Side-chain changes in a nanobody designed against an archaeal DUF3227 domain-containing protein

The starting design is a 121-residue nanobody that lays its three CDR loops and part of its framework against a mostly helical surface of the target, a DUF3227 domain-containing protein from Archaea. All structures and outcomes here are computed predictions, not laboratory measurements.

Target sequence: MRDEPTGVFDQALVDSVSAALDALGPTVKESIFLLLQRRNSISPDQIPKLVGEFVKALQDVLGPTARVVEKLIIAGLIARKQVPANIAQGRSLLEVVGAVRMSQISQS

Starting binder: QVQLVESGGGVVQPGRSLRLSCAASGFTLSEQVTGWYRQAPGKQRELVARILPSDGATNYADSVKGRFTISRDNSKNTMYLQMNSLKPEDTAVYYCAAVVEDKNKNLHLHWGQGTQVTVSS

The predicted pose of the binder on its target:
């Protein structure tokens, strides 16, 4: 088993996803999580490992609204102090996650 | 497929400079989050410098700010670390690293095998 040293960030990402979807409505959140589980075999706690598939699933289901959700997720990460606003602003969720992962060092 | 190969390490006296190179293959450097790590004997790996793909924004460890510069040459798919005013505490194995998207756009951290930099009189 290989651990990444991102447990705090990973939980914040999951929490930020949940909060972003709640902002659109609890029905939207439930629908998205059910589709992820059913079609992609992704539970919410796996999203940090499968962020690319998550973003693609959002785009497939929500179309242009997916970008609004990405922005809300990023705002949640900033509010939880997981990424500085100047690093996050104007970037995709994938780039934000990549930047955080580069800044974190695996213990060897 | 994905490969990162560092070069340019060596033994130098304090106050001197070195330039490290990282040749990448299997992905386009300018499209990914990339950077340099180092690991000194008996210490944990630390991020030295990082460059972001969308606008080229850089970030540095406090211990190297003002002395080290990360850059890239997109035509050569090569990243550099210019290390000026070297100090004995800069002695480490230096690794280039990249966060590379797989076919499903999931993110994977890759590193090279490292190049030794030794700063001693």
């Amino acid at each position: 088993m290989r651990d990444e040293p991102t447990g705090v960030f990973d939980q914040a990402l999951v929490d930020s996803v949940s909060a972003a979807l709640d902002a659109l409505g609890p029905t939207v959140k439930e629908s998205i999580f059910l589709l992820l589980q059913r079609r992609n075999s992704i539970s919410p706690d796996q999203i940090p490992k499968l962020v690319g598939e998550f973003v693609k699933a959002l785009q497939d289901v929500l179309g242009p609204t997916a970008r609004v959700v990405e922005k809300l997720i990023i705002a949640g990460l900033i509010a939880r102090k997981q990424v500085p606003a100047n690093i996050a602003q104007g970037r995709s969720l994938l780039e934000v996650v990549g930047a955080v992962r580069m800044s974190q060092i695996s213990q060897s | 497929q994905v490969q990162l190969v560092e070069s340019g390490g060596g033994v130098v006296q304090p106050g001197r400079s070195l330039r490290l190179s990282c040749a990448a293959s299997g992905f386009t450097l300018s499209e990914q989050v990339t950077g340099w790590y180092r690991q000194a004997p008996g210490k944990q790996r630390e991020l030295v410098a990082r460059i972001l793909p969308s606008d080229g924004a850089t970030n540095y460890a406090d211990s190297v700010k003002g002395r080290f510069t990360i850059s890239r040459d997109n035509s050569k798919n090569t990243m550099y670390l210019q290390m000026n005013s070297l100090k004995p505490e800069d002695t480490a194995v230096y690794y280039c690293a990249a966060v590379v998207e797989d076919k499903n756009k999931n993110l994977h951290l890759h590193w090279g095998q490292g190049t030794q930099v030794t700063v001693s009189s």

Numbering is sequential along each chain and follows no antibody scheme. Binder residues V33, Y37, R50, A97 and V99 surround target M102. In CDR2, S54 hydrogen-bonds to target R91 and E95, and D55 forms a salt bridge with R91. CDR3 residues 104 to 107 meet target L50 to E53, L94 and V97. Each round alters the parent sequence, meaning the best binder so far, and is compared with it.

Round 1 introduces V33K+S54D, which is predicted to make the binder far inferior to the parent sequence. V33 originally rests on target G98, A99 and M102, but the variant cannot be placed reliably. Lysine may bury a charge in that nonpolar patch, and aspartate may repel target E95, although the two effects cannot be separated.

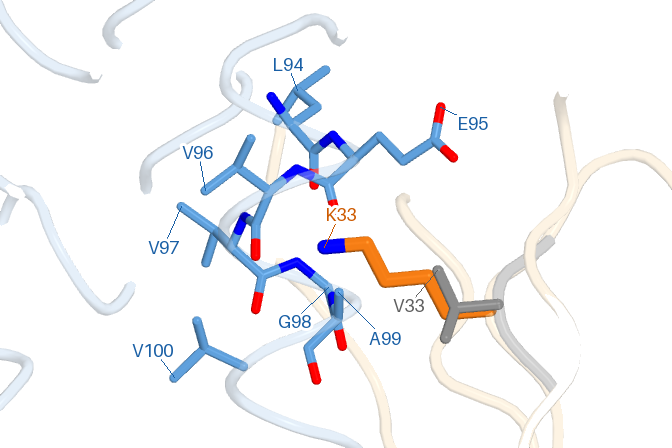
V33K is laid onto the parent pose near target G98 and A99, with the old side chain gray, the new one orange and target residues blue. Throughout, dashed lines are the polar contacts of just the one model drawn; only those that persist from model to model count as bonds in the text.

In round 2, S54Y counts as a large loss in predicted binding. Serine bonds to target R91 and E95, whereas tyrosine yields no dependable binding arrangement. The ring is probably too large to put its hydroxyl where serine's sits.

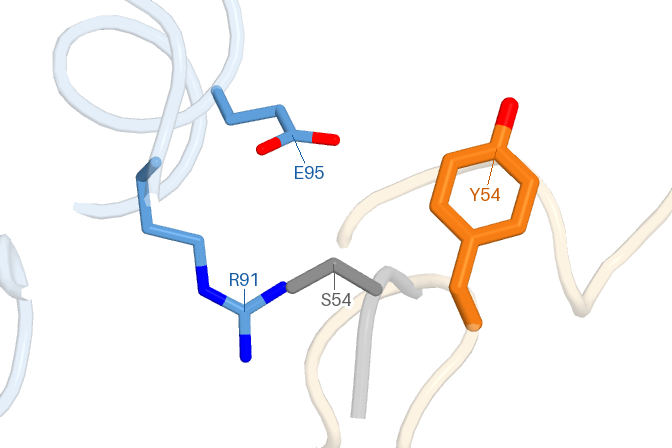
S54Y is shown with target R91 and E95.

With G35V+V99Y in round 3, the binder's hold is expected to loosen greatly. In the parent sequence, G35 of CDR1 grazes target M102, and V99 of CDR3 lies against G98 and M102. The variant's placement is uncertain. Both changes add bulk around the methionine, so either could crowd it.

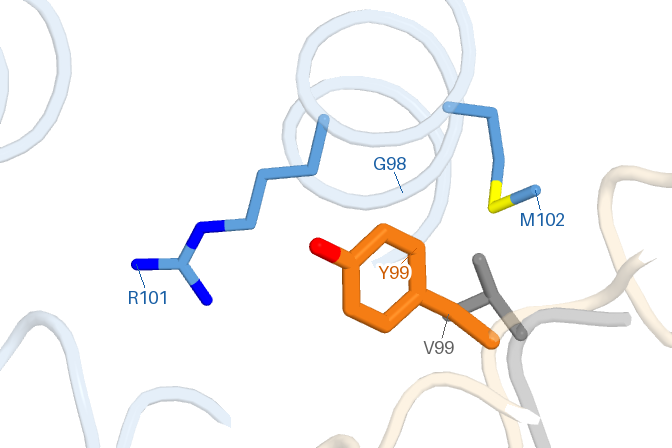
V99Y is shown with target G98, R101 and M102.

Carrying S54G in round 4, the modelled complex appears less stable than that of the parent sequence. Glycine keeps none of serine's hydrogen bonds, and binder R50 loses its bond to target S103. A new bond from the binder's P53 backbone to target R91 apparently fails to compensate, suggesting that small size alone is not enough at position 54.

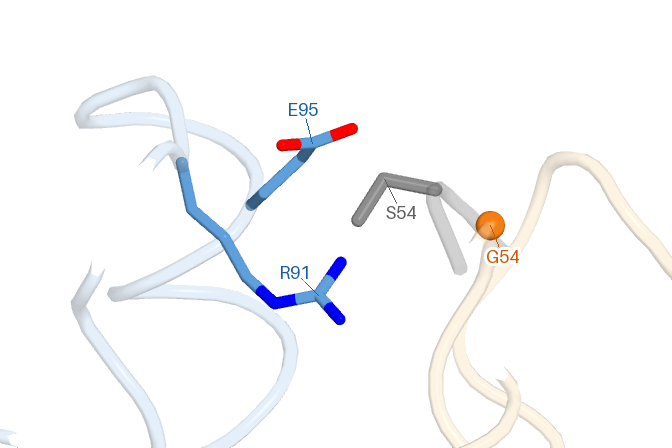
S54G is shown with target R91 and E95.

Round 5 makes the CDR3 change E101K, and predicted binding improves. Glutamate only brushes target L94 and lysine has no lasting contact, so direct contacts do not explain the gain. The charge reversal might suit a surface bearing target E53 and E95. E101K is carried forward.

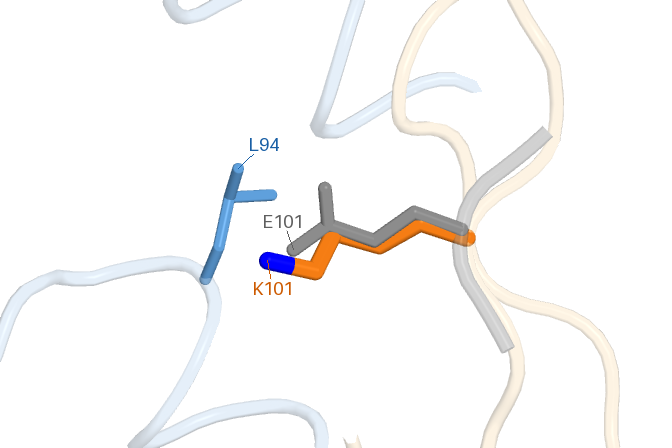
E101K is shown with target L94.

In round 6, the V33L+R50L variant is predicted to bind far worse than the parent sequence. Both original residues touch target M102, and R50 also hydrogen-bonds to S103, but no credible pose emerges for the variant. Leucine cannot form that bond at position 50 and may be too large at 33, so either change could be responsible.

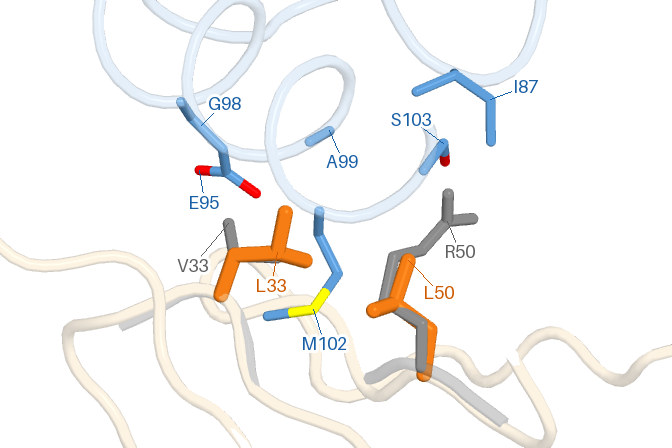
V33L+R50L is laid onto the parent pose near target G98, A99, M102 and S103.

Round 7 introduces K105L in CDR3, which is predicted to make the binder superior to the parent sequence. Leucine lies against target G52 and L94, as lysine does, while binder L109 shifts from target I105 to M102. A glycine and a leucine offer no partner for a positive charge, so a wholly nonpolar side chain plausibly suits them better. K105L joins E101K in the parent sequence.

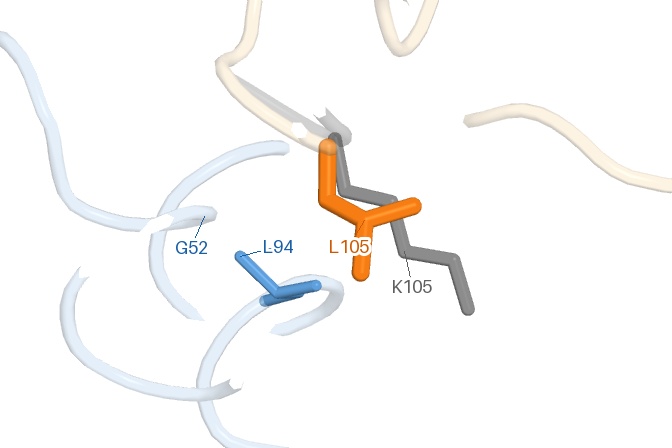
K105L is shown with target G52 and L94.

In round 8, L109M in CDR3 counts as roughly neutral for predicted binding. Methionine keeps leucine's contact with target M102 and also reaches I105, as does binder W111, but binder A97 loses touch with M102. These gains and losses may cancel, and L109 stays.

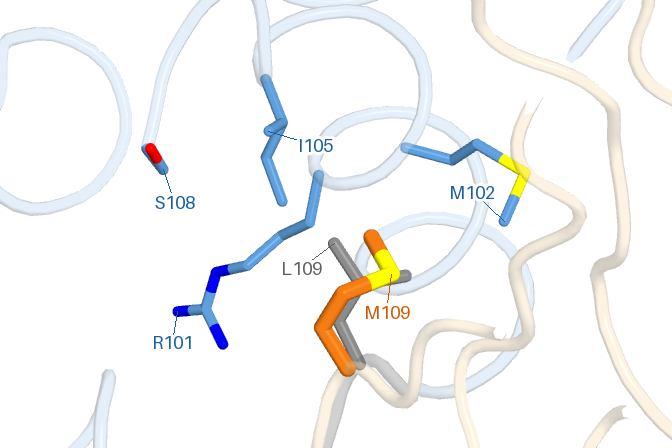
L109M is shown with target R101, M102 and I105.

With A97M in round 9, the binder's hold is expected to loosen. This CDR3 position still touches target M102, but binder V99 and L109 no longer do, and binder L47 leaves target S103. The longer side chain seems to displace its neighbours from the methionine, a cost that new contacts with target I105 and M1 do not repay.

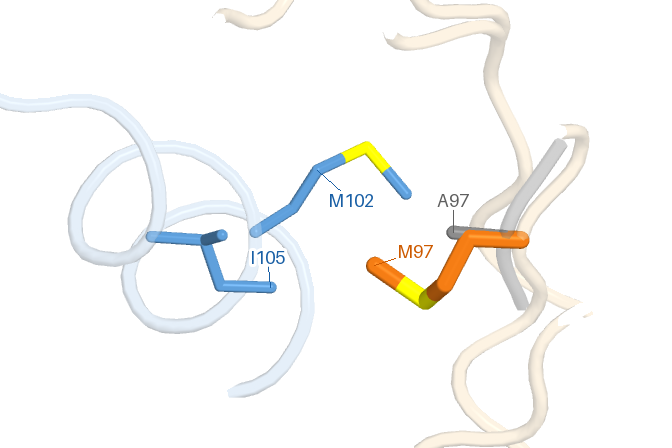
A97M is shown with target M102 and I105.

Carrying G35L in round 10, the modelled complex appears far less stable. Glycine makes only glancing contact with target M102, and the leucine variant has no reliable pose. This isolated change suggests that G35 matters for the room it leaves, consistent with round 3.

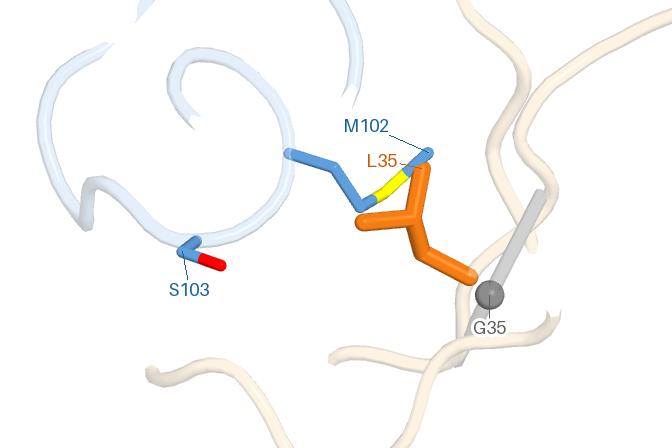
G35L is laid onto the parent pose near target M102 and S103.

Round 11 makes the change L109I, and predicted binding deteriorates. The side chain moves from target M102 to I105. In CDR2, S54 loses its hydrogen bonds to target R91 and E95, although L52 gains contact with target I87 and the P53 backbone bonds to R91. Isoleucine branches close to the backbone, which may shift how the whole binder sits.

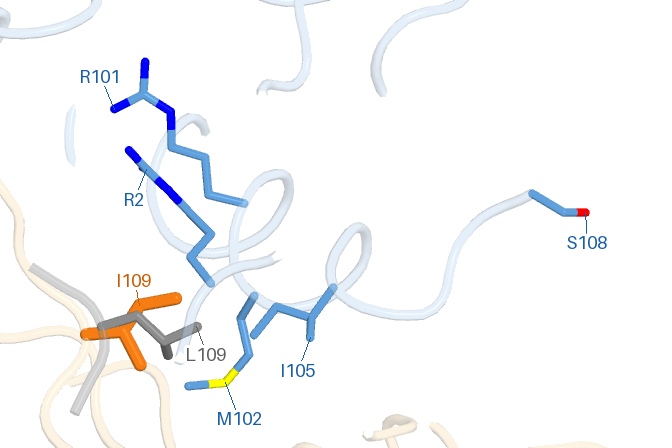
L109I is shown with target R101, M102 and I105.

In round 12, the L52Y+L109T variant is predicted to bind far worse than the parent sequence. Tyrosine keeps the CDR2 contacts with target R91 and A99, while threonine trades target M102 for I105. Binder V33 loses target A99, and binder L47 loses M102 and S103. Either the larger ring or threonine, branched like isoleucine, could unsettle the central packing.

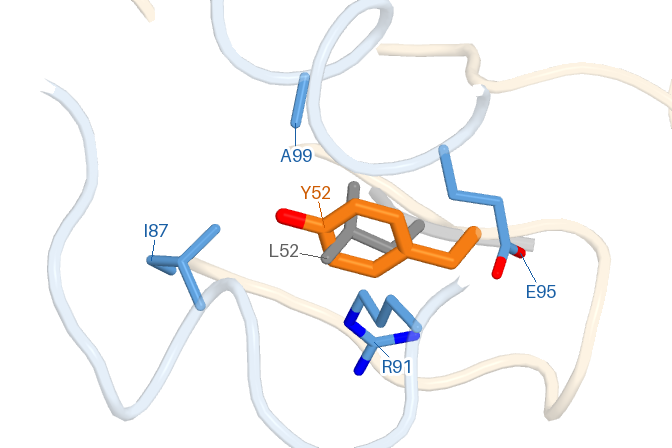
L52Y is shown with target I87, R91, E95 and A99.

Round 13 introduces S54K, which is predicted to make the binder inferior to the parent sequence. A salt bridge with target E95 replaces serine's hydrogen bonds to R91 and E95. Pairing charges through a long, flexible side chain is apparently worth less here than serine's short-range bonds, perhaps partly because the positive R91 is nearby.

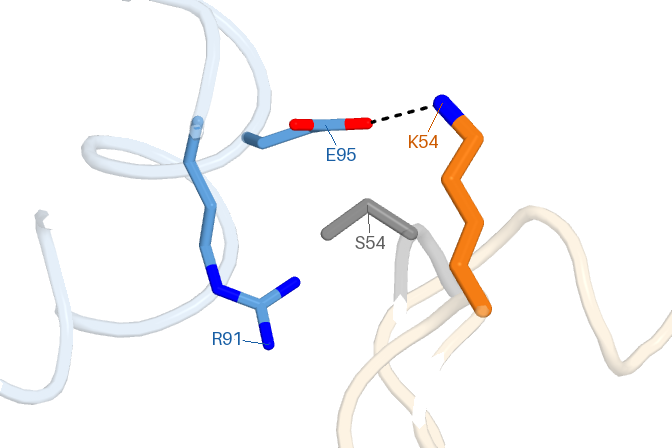
S54K is shown with target R91 and E95.

In round 14, L109E counts as about neutral for predicted binding and is not kept. Glutamate touches target I105 instead of M102. Binder V99 gains target R101, binder L47 loses S103, and binder D55 approaches the like-charged target E95. Tolerance of a charge suggests that position 109 is partly exposed, and that losing M102 does not alone explain the isoleucine result.

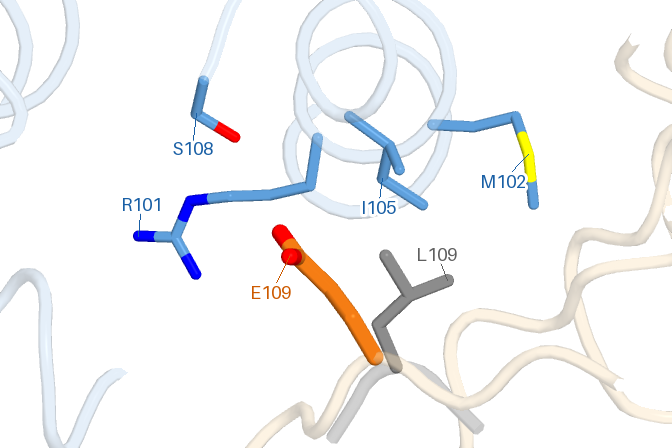
L109E is shown with target R101, M102 and I105.

With T34L+P53Y in round 15, the binder's hold is expected to tighten. Position 34 in CDR1 scarcely reaches target M102 before or after. In CDR2, tyrosine keeps proline's contact with target E95 and adds a backbone hydrogen bond to it, while S54 loses its bond to target R91. Replacing proline frees a backbone NH, which may explain the gain, but a contribution from L34 cannot be excluded. Both changes are carried forward.

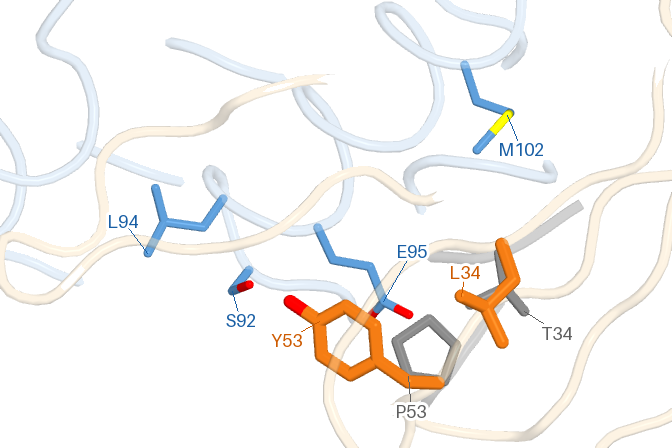
T34L+P53Y is shown with target S92, L94, E95 and M102.

Carrying V33F in round 16, the modelled complex appears far less stable than that of the parent sequence. Phenylalanine retains valine's contacts with target G98 and M102 and adds E95, but binder L47 loses target M102 and S103, and binder R50 loses A99. The ring probably wedges the surfaces apart, in keeping with the other variants that enlarge position 33.

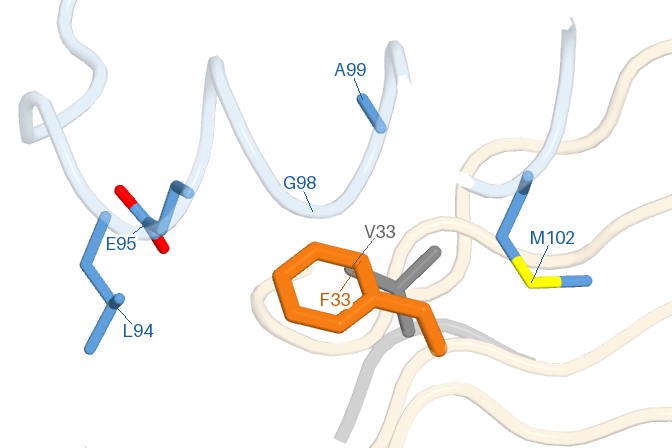
V33F is shown with target E95, G98, A99 and M102.

The best design overall carries T34L+P53Y+E101K+K105L. It is predicted to bind far better than the starting design, and its interface is modelled with confidence.

Final binder: QVQLVESGGGVVQPGRSLRLSCAASGFTLSEQVLGWYRQAPGKQRELVARILYSDGATNYADSVKGRFTISRDNSKNTMYLQMNSLKPEDTAVYYCAAVVKDKNLNLHLHWGQGTQVTVSS

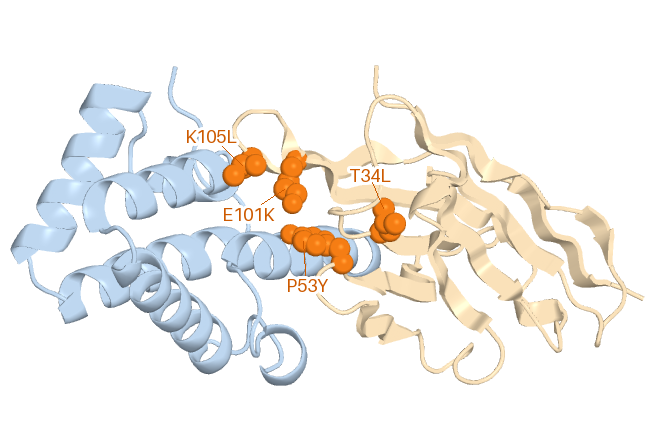
The whole final complex is shown with the target pale blue, the binder pale orange and side chains that differ from the start as orange spheres.

The predictions favor a binder that encloses target M102 without crowding it, using small residues at V33, G35, A97 and V99, flanked by Y37, L47 and R50. Near target E95 and R91, they favor serine at 54, the D55 salt bridge, and tyrosine at 53 together with leucine at 34. In CDR3, they favor lysine at 101 and nonpolar leucine at 105, alongside the hydrogen bonds of N104 and N106 and the packing of L107, none of which is varied. Position 109 accepts leucine, methionine or glutamate. The predictions argue against branching near the backbone at 109, replacing S54, and above all adding bulk at 33 or 35.